The site to be covered on this target, a protein annotated as a kinase inhibitor from an unclassified Candidatus Saccharibacteria bacterium, is chemically mixed and built largely from loops. Proline and aromatic rings offer nonpolar surface, but they lie among charged side chains and exposed backbone groups that give up water when covered. A binder has to fit the first kind of surface while compensating the second, and here a 63-residue minibinder attempts it mainly with one helix.

The target sequence is MSLELTSSVMSNGGEFPKDYTCNGRNVSLPLEISGVPIGAQSLVLIFDDPDAAKEPAGFGRTYDHWILYNIPPIDQKIPENTIPEGAKFAINSSGGTNYVGPCPPTLRHRYSFRLYALGSVLEINNPTKEQIVQAMQGQIIEQTELYSYYEQTEDQ

The starting binder is MMSPRERFLRRARYYLFYAKAEVNFLIREAEEDGEIVEILEEILEYLNALYEFVEEELEKEKQ

Predicted structure:
Amino acid sequence: MSLELTSSVMSNGGEFPKDYTCNGRNVSLPLEISGVPIGAQSLVLIFDDPDAAKEPAGFGRTYDHWILYNIPPIDQKIPENTIPEGAKFAINSSGGTNYVGPCPPTLRHRYSFRLYALGSVLEINNPTKEQIVQAMQGQIIEQTELYSYYEQTEDQ
Amino acid sequence: MMSPRERFLRRARYYLFYAKAEVNFLIREAEEDGEIVEILEEILEYLNALYEFVEEELEKEKQ
């Protein structure tokens, strides 16, 4: 029984579907969480793009796309463009908290959803990703990754 | 087929996407310097408005 994050529209290691990027509807993907470990008190989802650091305009930094915390620690299906009931949001690189889809300028970027099962509920308000990561220290029970690649193909 | 206007709008969206992120980063780094934060927040406000305008125009190009 292991923690798993999957999507009906995206294979792990596959292509990020265009419809969920800035070149489509720009809404969050449908996701399925399974194998939530006994003892988990909350889940954290971090969706980011470390390859943004390779772009000149990225100034060496990861782009944070979507960060949820205090997700109920249960197996569940999350429909597209939907927030899990009870979940809270961290500030992303857009300055807001809403899902921001991939929008890479030129290169093929690797996009990562990381799901963490925690031993506690996080008691913080309006956090940054860094504050979430710090709050998770010492209490991660299990984690998993769903990743994919996307590249602008506008030259076609 | 992509029109010259759509190509420009996509390029503008790219620059604004990262410019907004950089300004948000600077706001967090400025901490308690209220004068600098106020200026950066005003700039971000214009960047957000321009980004939304570009998004709206791109949607029109797709129809």

All structures and effects on binding described here are computed estimates, and none has been tested by experiment.

In the starting model, the binder's first helix runs across the site. Its Arg10 and Arg13 hydrogen bond to target Asn23, and its Tyr14, Phe17, Tyr18 and Ala21 cover a patch that includes target Tyr63, Cys103 and Pro105. Farther along, binder Glu22 and Phe25 meet target Arg61. Each step modifies the best design so far and is compared with it.

The first step changes asparagine 24 to glutamine and phenylalanine 25 to glutamate, and the binder is predicted to grip the target less well. Asn24 hydrogen bonds to the backbone of target Ser94 and touches Gly95, while Phe25 lies against target Arg61. A glutamate might seem a natural partner for that arginine, but the variant has no reliable modeled placement, so its contacts cannot be read. Either a longer amide or the loss of the ring could be responsible, and neither substitution is kept.

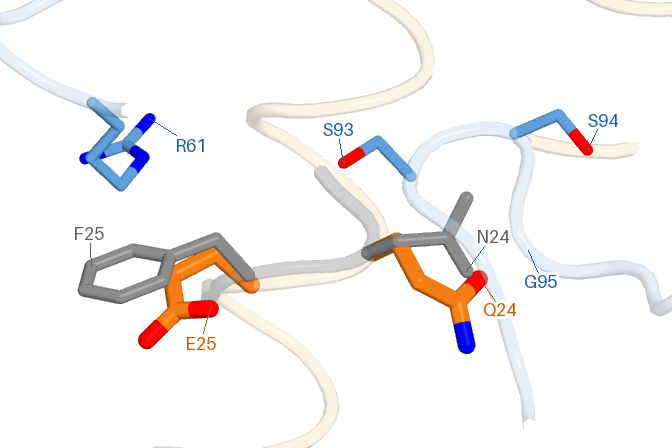
Asparagine 24 to glutamine and phenylalanine 25 to glutamate near target Arg61, Ser93, Ser94 and Gly95, with old side chains gray, new ones orange and target residues blue. In every panel, a dashed line is a polar contact in that particular model; a bond that most other predictions lack is treated as absent in the text.

Changing methionine 2 to isoleucine, the model says, leaves the interface about as strong as before. In the binder's N-terminal loop, Met2 rests against target Glu154, whereas Ile2 makes a backbone hydrogen bond to Asp155. Elsewhere, binder Arg10 loses its hydrogen bond to target Asn23. These small changes may offset each other or simply matter little, and methionine stays.

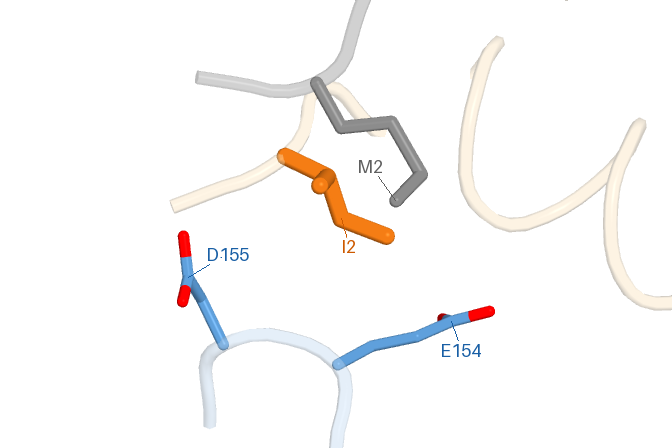
Methionine 2 to isoleucine, beside target Glu154 and Asp155.

The substitution of glutamate 22 to aspartate is classed as neutral for predicted affinity. Both acids contact target Phe59 and form a salt bridge with Arg61. Aspartate is one methylene shorter, but the long, flexible arginine can presumably accommodate the difference. With nothing gained, the design keeps glutamate.

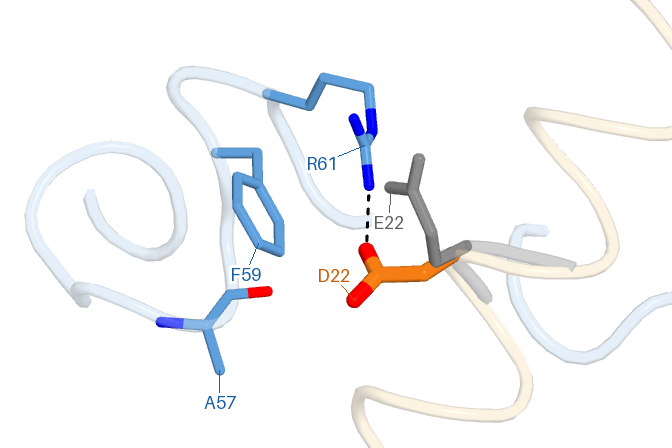
Glutamate 22 to aspartate, with target Ala57, Phe59 and Arg61.

For phenylalanine 25 to tyrosine, the computed verdict on binding is no real change. Either ring lies against target Arg61, a common pairing because aromatic faces interact well with arginine side chains. The added hydroxyl finds no hydrogen-bonding partner on the target, and Phe25 remains.

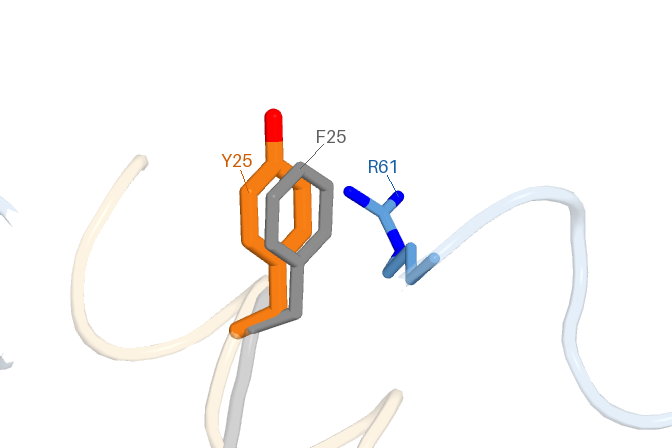
Phenylalanine 25 to tyrosine, next to target Arg61.

With arginine 7 to glutamine and tyrosine 14 to tryptophan, the binder is expected to rank alongside the best design so far. Arg7 only grazes target Glu154 and Asp155, and Gln7 has no consistent contact. Trp14 sits against target Pro105 just as Tyr14 does, so the larger ring recruits no new partner. The pair is set aside.

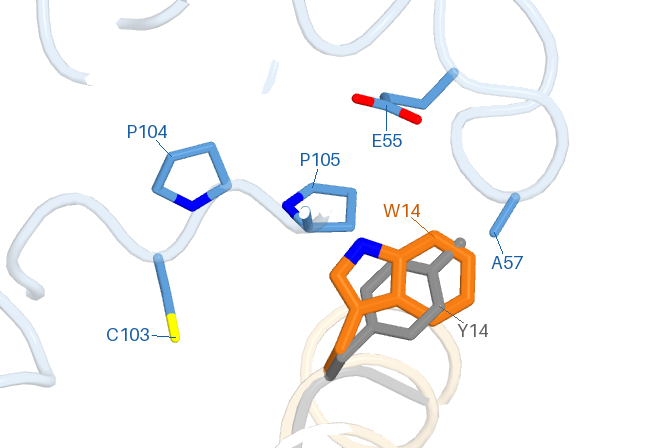
Tyrosine 14 to tryptophan, with target Glu55, Ala57, Cys103, Pro104 and Pro105.

The next step makes arginine 13 to proline and arginine 28 to tyrosine, and the predicted grip weakens. Arg13 is well connected, hydrogen bonding to target Asn23 and the Cys22 backbone while lying against Cys22 and Cys103. Arg28 only brushes target Ile91 and Thr128. The variant cannot be placed with confidence, and both substitutions are dropped. Proline is the likelier culprit, since it lacks the guanidinium group and also the backbone NH that a helix needs, but the step does not isolate it.

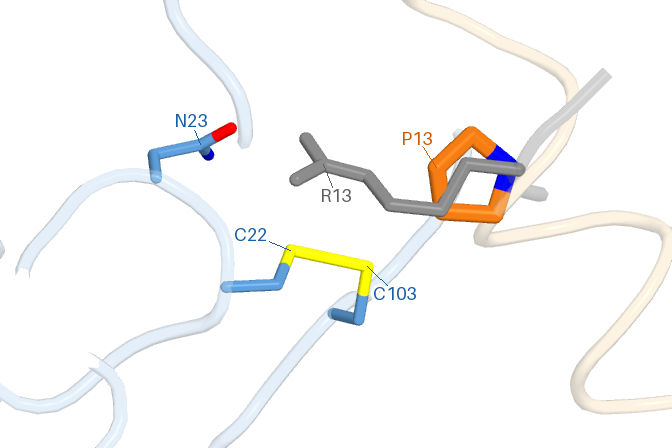
Arginine 13 to proline, with the variant laid onto the earlier design's pose near target Cys22, Asn23 and Cys103.

Lysine 20 to glutamine together with alanine 21 to glutamate weakens the interface, according to the model. Lys20 makes only glancing contact with target Ser93 and Ser94, whereas the methyl group of Ala21 nestles against Tyr63 and Ser93. Again no dependable bound arrangement emerges. Forcing a carboxylate into the space of a methyl could cost both room and hydration, although the substitution at 20 may contribute. Neither is carried forward.

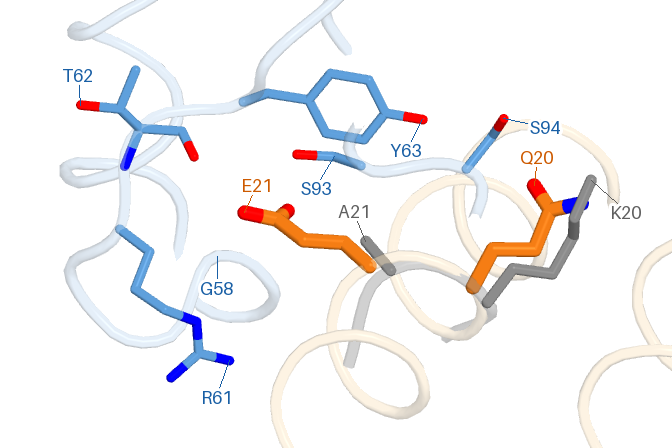
Lysine 20 to glutamine and alanine 21 to glutamate, near target Arg61, Tyr63, Ser93 and Ser94.

Phenylalanine 25 to histidine falls in the neutral class for predicted affinity. The imidazole preserves the contact with target Arg61 and adds a hydrogen bond to it. An exposed hydrogen bond competes with water and often yields little net energy, which may be the case here. Phenylalanine stays.

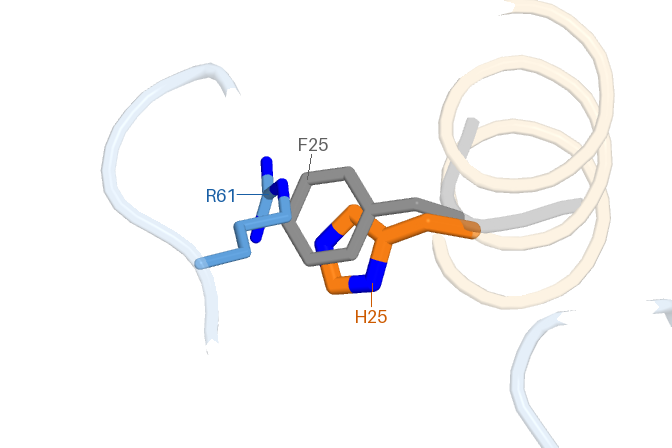
Phenylalanine 25 to histidine, beside target Arg61.

When glutamate 22 to aspartate is combined with asparagine 24 to alanine, the predicted verdict is again no change. Asp22 holds on to target Phe59 and Arg61. Ala24 gives up the hydrogen bond to the target Ser94 backbone and merely skims Ser93, Ser94 and Gly95, and binder Tyr18 loses contact with target Tyr63. Because Asp22 is neutral on its own, the Asn24 hydrogen bond appears dispensable. The starting design is still the best so far.

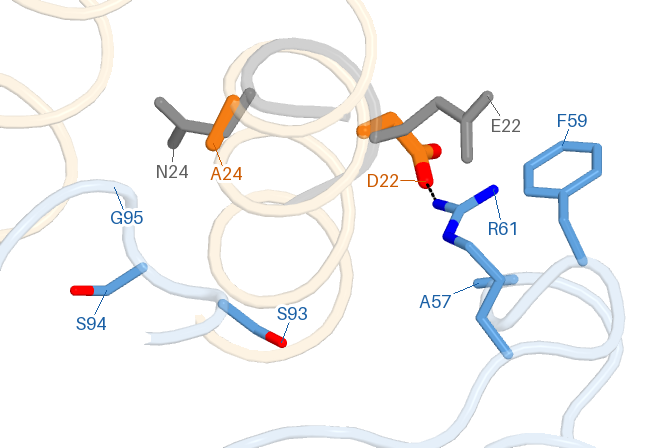
Glutamate 22 to aspartate and asparagine 24 to alanine, with target Phe59, Arg61, Ser93, Ser94 and Gly95.

With tyrosine 14 to serine, the binder is predicted to rank far above the best design so far. The tyrosine's contact is with target Pro105. Serine keeps it, adds contact with Cys103, and hydrogen bonds to both the Cys103 backbone and Gln152. Nearby contacts shift as well: binder Tyr15 reaches target Pro105 and binder Tyr18 reaches Glu55, while Arg13 loses its contact with target Cys103 and Tyr18 its contact with Tyr63.

My reading is that a large ring at 14, whether tyrosine or tryptophan, leaves polar groups on the target unused, whereas a short side chain can bring its hydroxyl right up to them and may let the helix seat more closely. This substitution is made alone, so the predicted gain belongs to it, and the Ser14 variant becomes the best design so far.

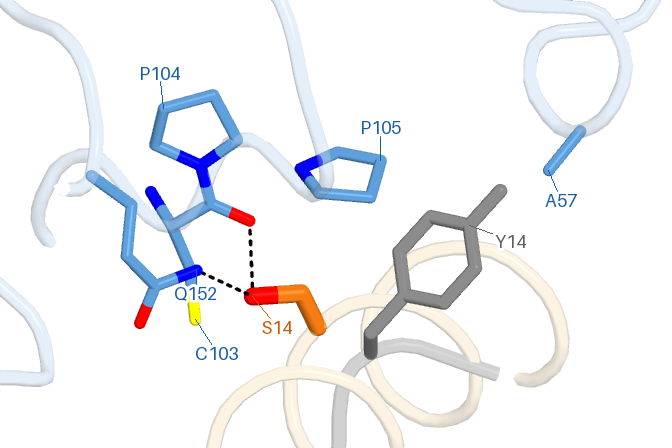
Tyrosine 14 to serine, with target Ala57, Cys103, Pro104, Pro105 and Gln152.

With phenylalanine 25 to tyrosine, now in the Ser14 background, the modeled grip is about the same. The ring lies against target Arg61 with or without its hydroxyl, so the new contacts three turns away do not seem to alter the needs of this position. The substitution is not retained.

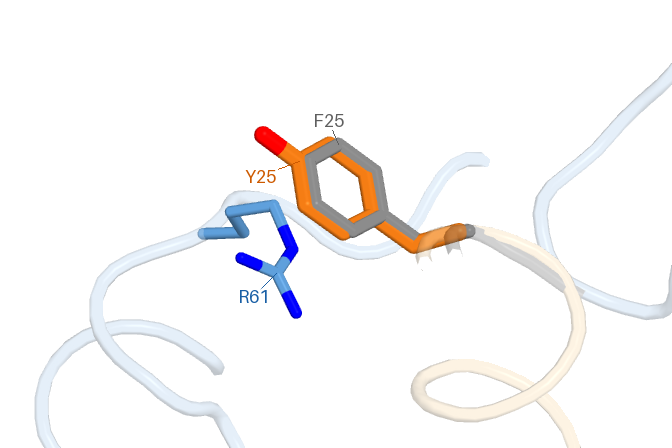
Phenylalanine 25 to tyrosine in the Ser14 design, next to target Arg61.

The model finds that alanine 21 to tyrosine weakens the interface. Tyr21 keeps the alanine's contacts with target Tyr63 and Ser93, reaches Arg61, and hydrogen bonds to the Thr62 backbone. Those additions do not explain the loss. Possibly the ring is accommodated only at some cost to the seating of the helix, a reminder that more contacts need not mean a better fit. Alanine stays.

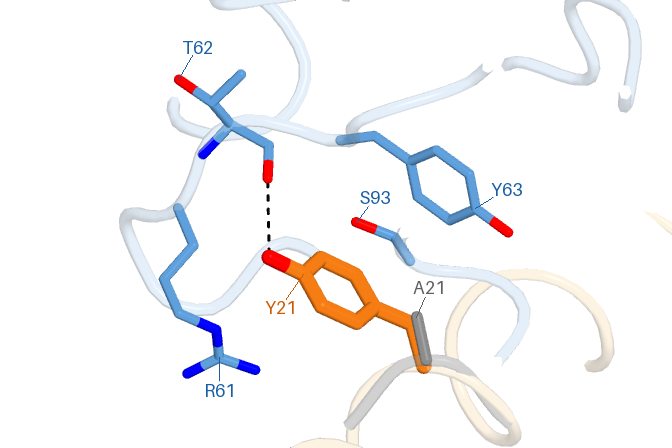
Alanine 21 to tyrosine, among target Arg61, Thr62, Tyr63 and Ser93.

Proline 4 to glutamate is computed to be neutral for affinity. The position lies at the start of the first helix, where both residues are generally well tolerated, and neither makes lasting contact with the target. The design keeps its proline.

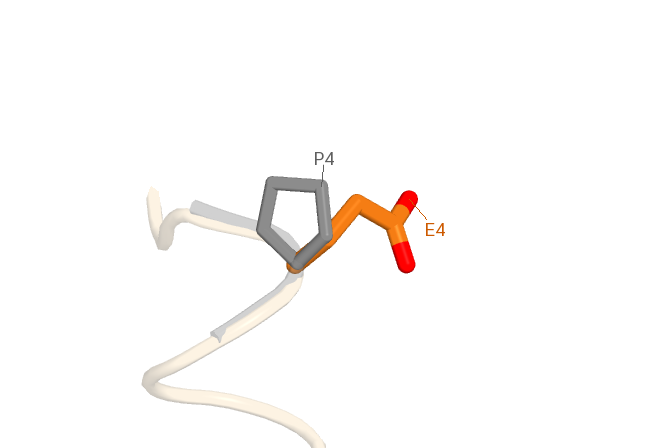
Proline 4 to glutamate, with no target residue close enough to be drawn.

If methionine 2 to leucine is introduced, no appreciable change in binding is expected. Leu2 touches target Glu154, as methionine does, and also Gln156. Both lie in the target's polar C-terminal tail, which probably offers little to a hydrophobic side chain, consistent with the result for isoleucine. Met2 is retained.

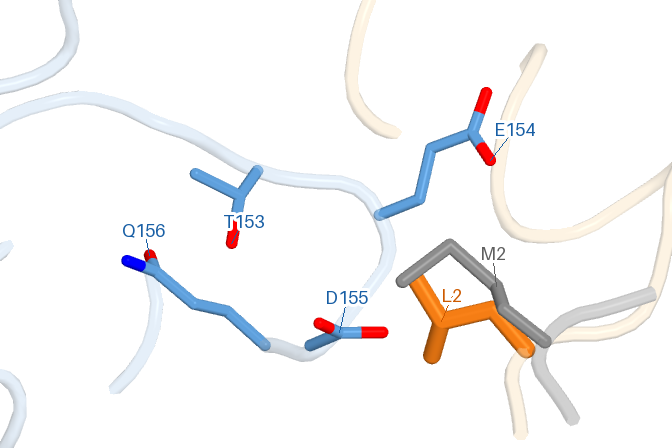
Methionine 2 to leucine, beside target Thr153, Glu154, Asp155 and Gln156.

With alanine 21 to asparagine, the predicted ranking falls far below the best design so far, and the substitution is rejected. Asn21 contacts the same target residues as alanine, Tyr63 and Ser93, but makes no hydrogen bond to the target. Size alone cannot be the reason, since the larger tyrosine does less harm. I suspect that both crowd the site, and that asparagine additionally buries an unsatisfied amide and is a poor helix former.

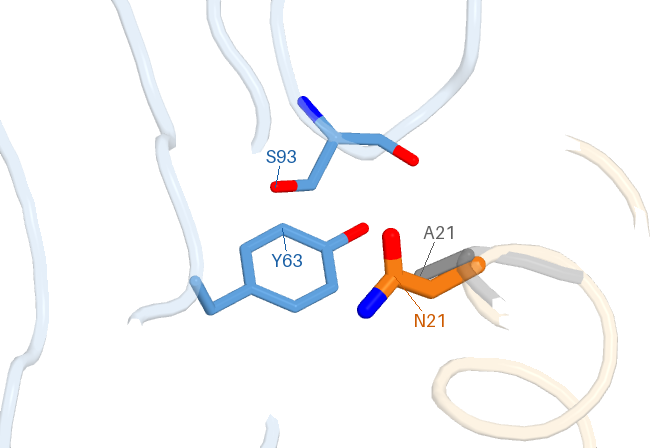
Alanine 21 to asparagine, against target Tyr63 and Ser93.

With arginine 7 to lysine, the binder should grip the target much as before, by the calculation. In this background Arg7 rests against target Glu154, while Lys7 only grazes Glu154 and Asp155. The positive charge near the acidic tail is conserved, and the closer contact seems to be worth little. Arginine stays.

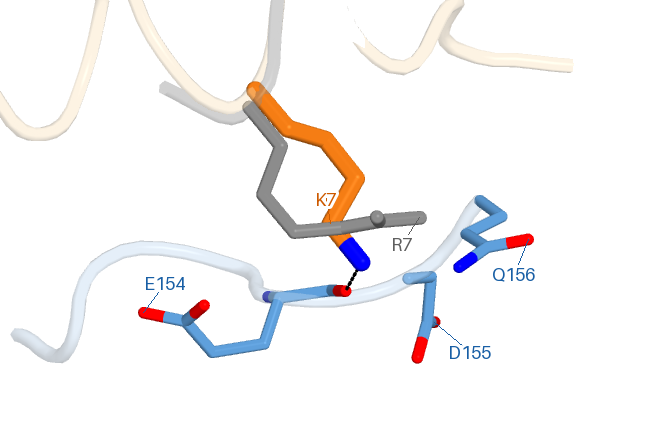
Arginine 7 to lysine, near target Glu154, Asp155 and Gln156.

Changing tyrosine 15 to leucine and phenylalanine 17 to isoleucine strengthens the modeled interface. Tyr15 lies against target Ala57 and Pro105, which Leu15 only brushes. Phe17 contacts target Tyr63, His65, Val100 and Cys103, of which Ile17 keeps Tyr63 and Cys103. Both positions thus touch less of the target, but their neighbors touch more: binder Arg11 gains target Pro105, Arg13 recovers Cys103, and Tyr18 recovers Tyr63. Smaller hydrophobic side chains may allow the whole helical face to settle better. The two are carried forward together, and neither can be credited separately.

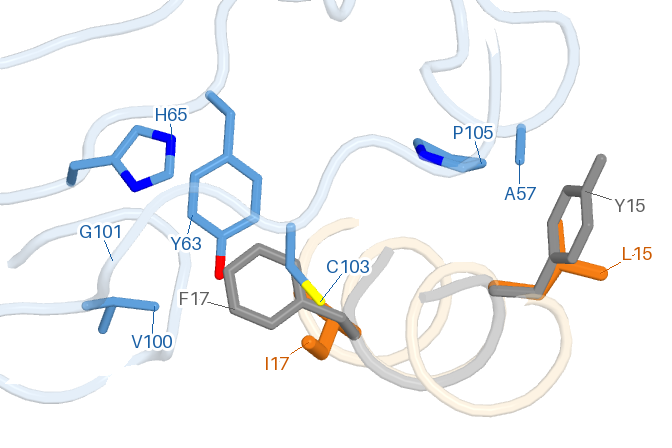
Tyrosine 15 to leucine and phenylalanine 17 to isoleucine, with target Ala57, Tyr63, His65, Val100, Cys103 and Pro105.

This design, carrying Ser14, Leu15 and Ile17, is the best overall. It is predicted to bind far better than the starting design, and its interface is modeled with confidence, although binder Arg10 sits close to the like charge of target Lys18.

Its sequence is MMSPRERFLRRARSLLIYAKAEVNFLIREAEEDGEIVEILEEILEYLNALYEFVEEELEKEKQ

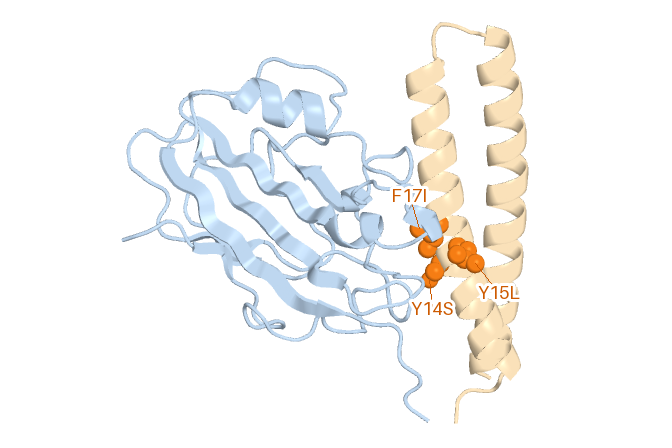
The final complex, with the target pale blue, the binder pale orange and the side chains that differ from the start as orange spheres.

For this target, the predictions favor a helix with compact side chains at the center of its binding face. Binder position 14 does best with serine, whose hydroxyl reaches the target Cys103 backbone and Gln152, and position 21 with alanine against Tyr63 and Ser93. Leucine at 15 and isoleucine at 17 are preferred as a pair over the aromatics. Around them, binder Arg13 bonds to target Cys22 and Asn23, and Tyr18 spans the surface from Ala52 to Gly58 along with Tyr63 and Pro105, though neither was varied alone.

Near target Arg61, either acid serves at binder position 22, and phenylalanine, tyrosine or histidine at 25. Positions 2, 4 and 7 offer little leverage, and 24 tolerates alanine. The predictions argue against large rings at 14 and bulkier or polar residues at 21, and, less directly because they come from paired substitutions, against proline at 13 and replacing the ring at 25 with an acid.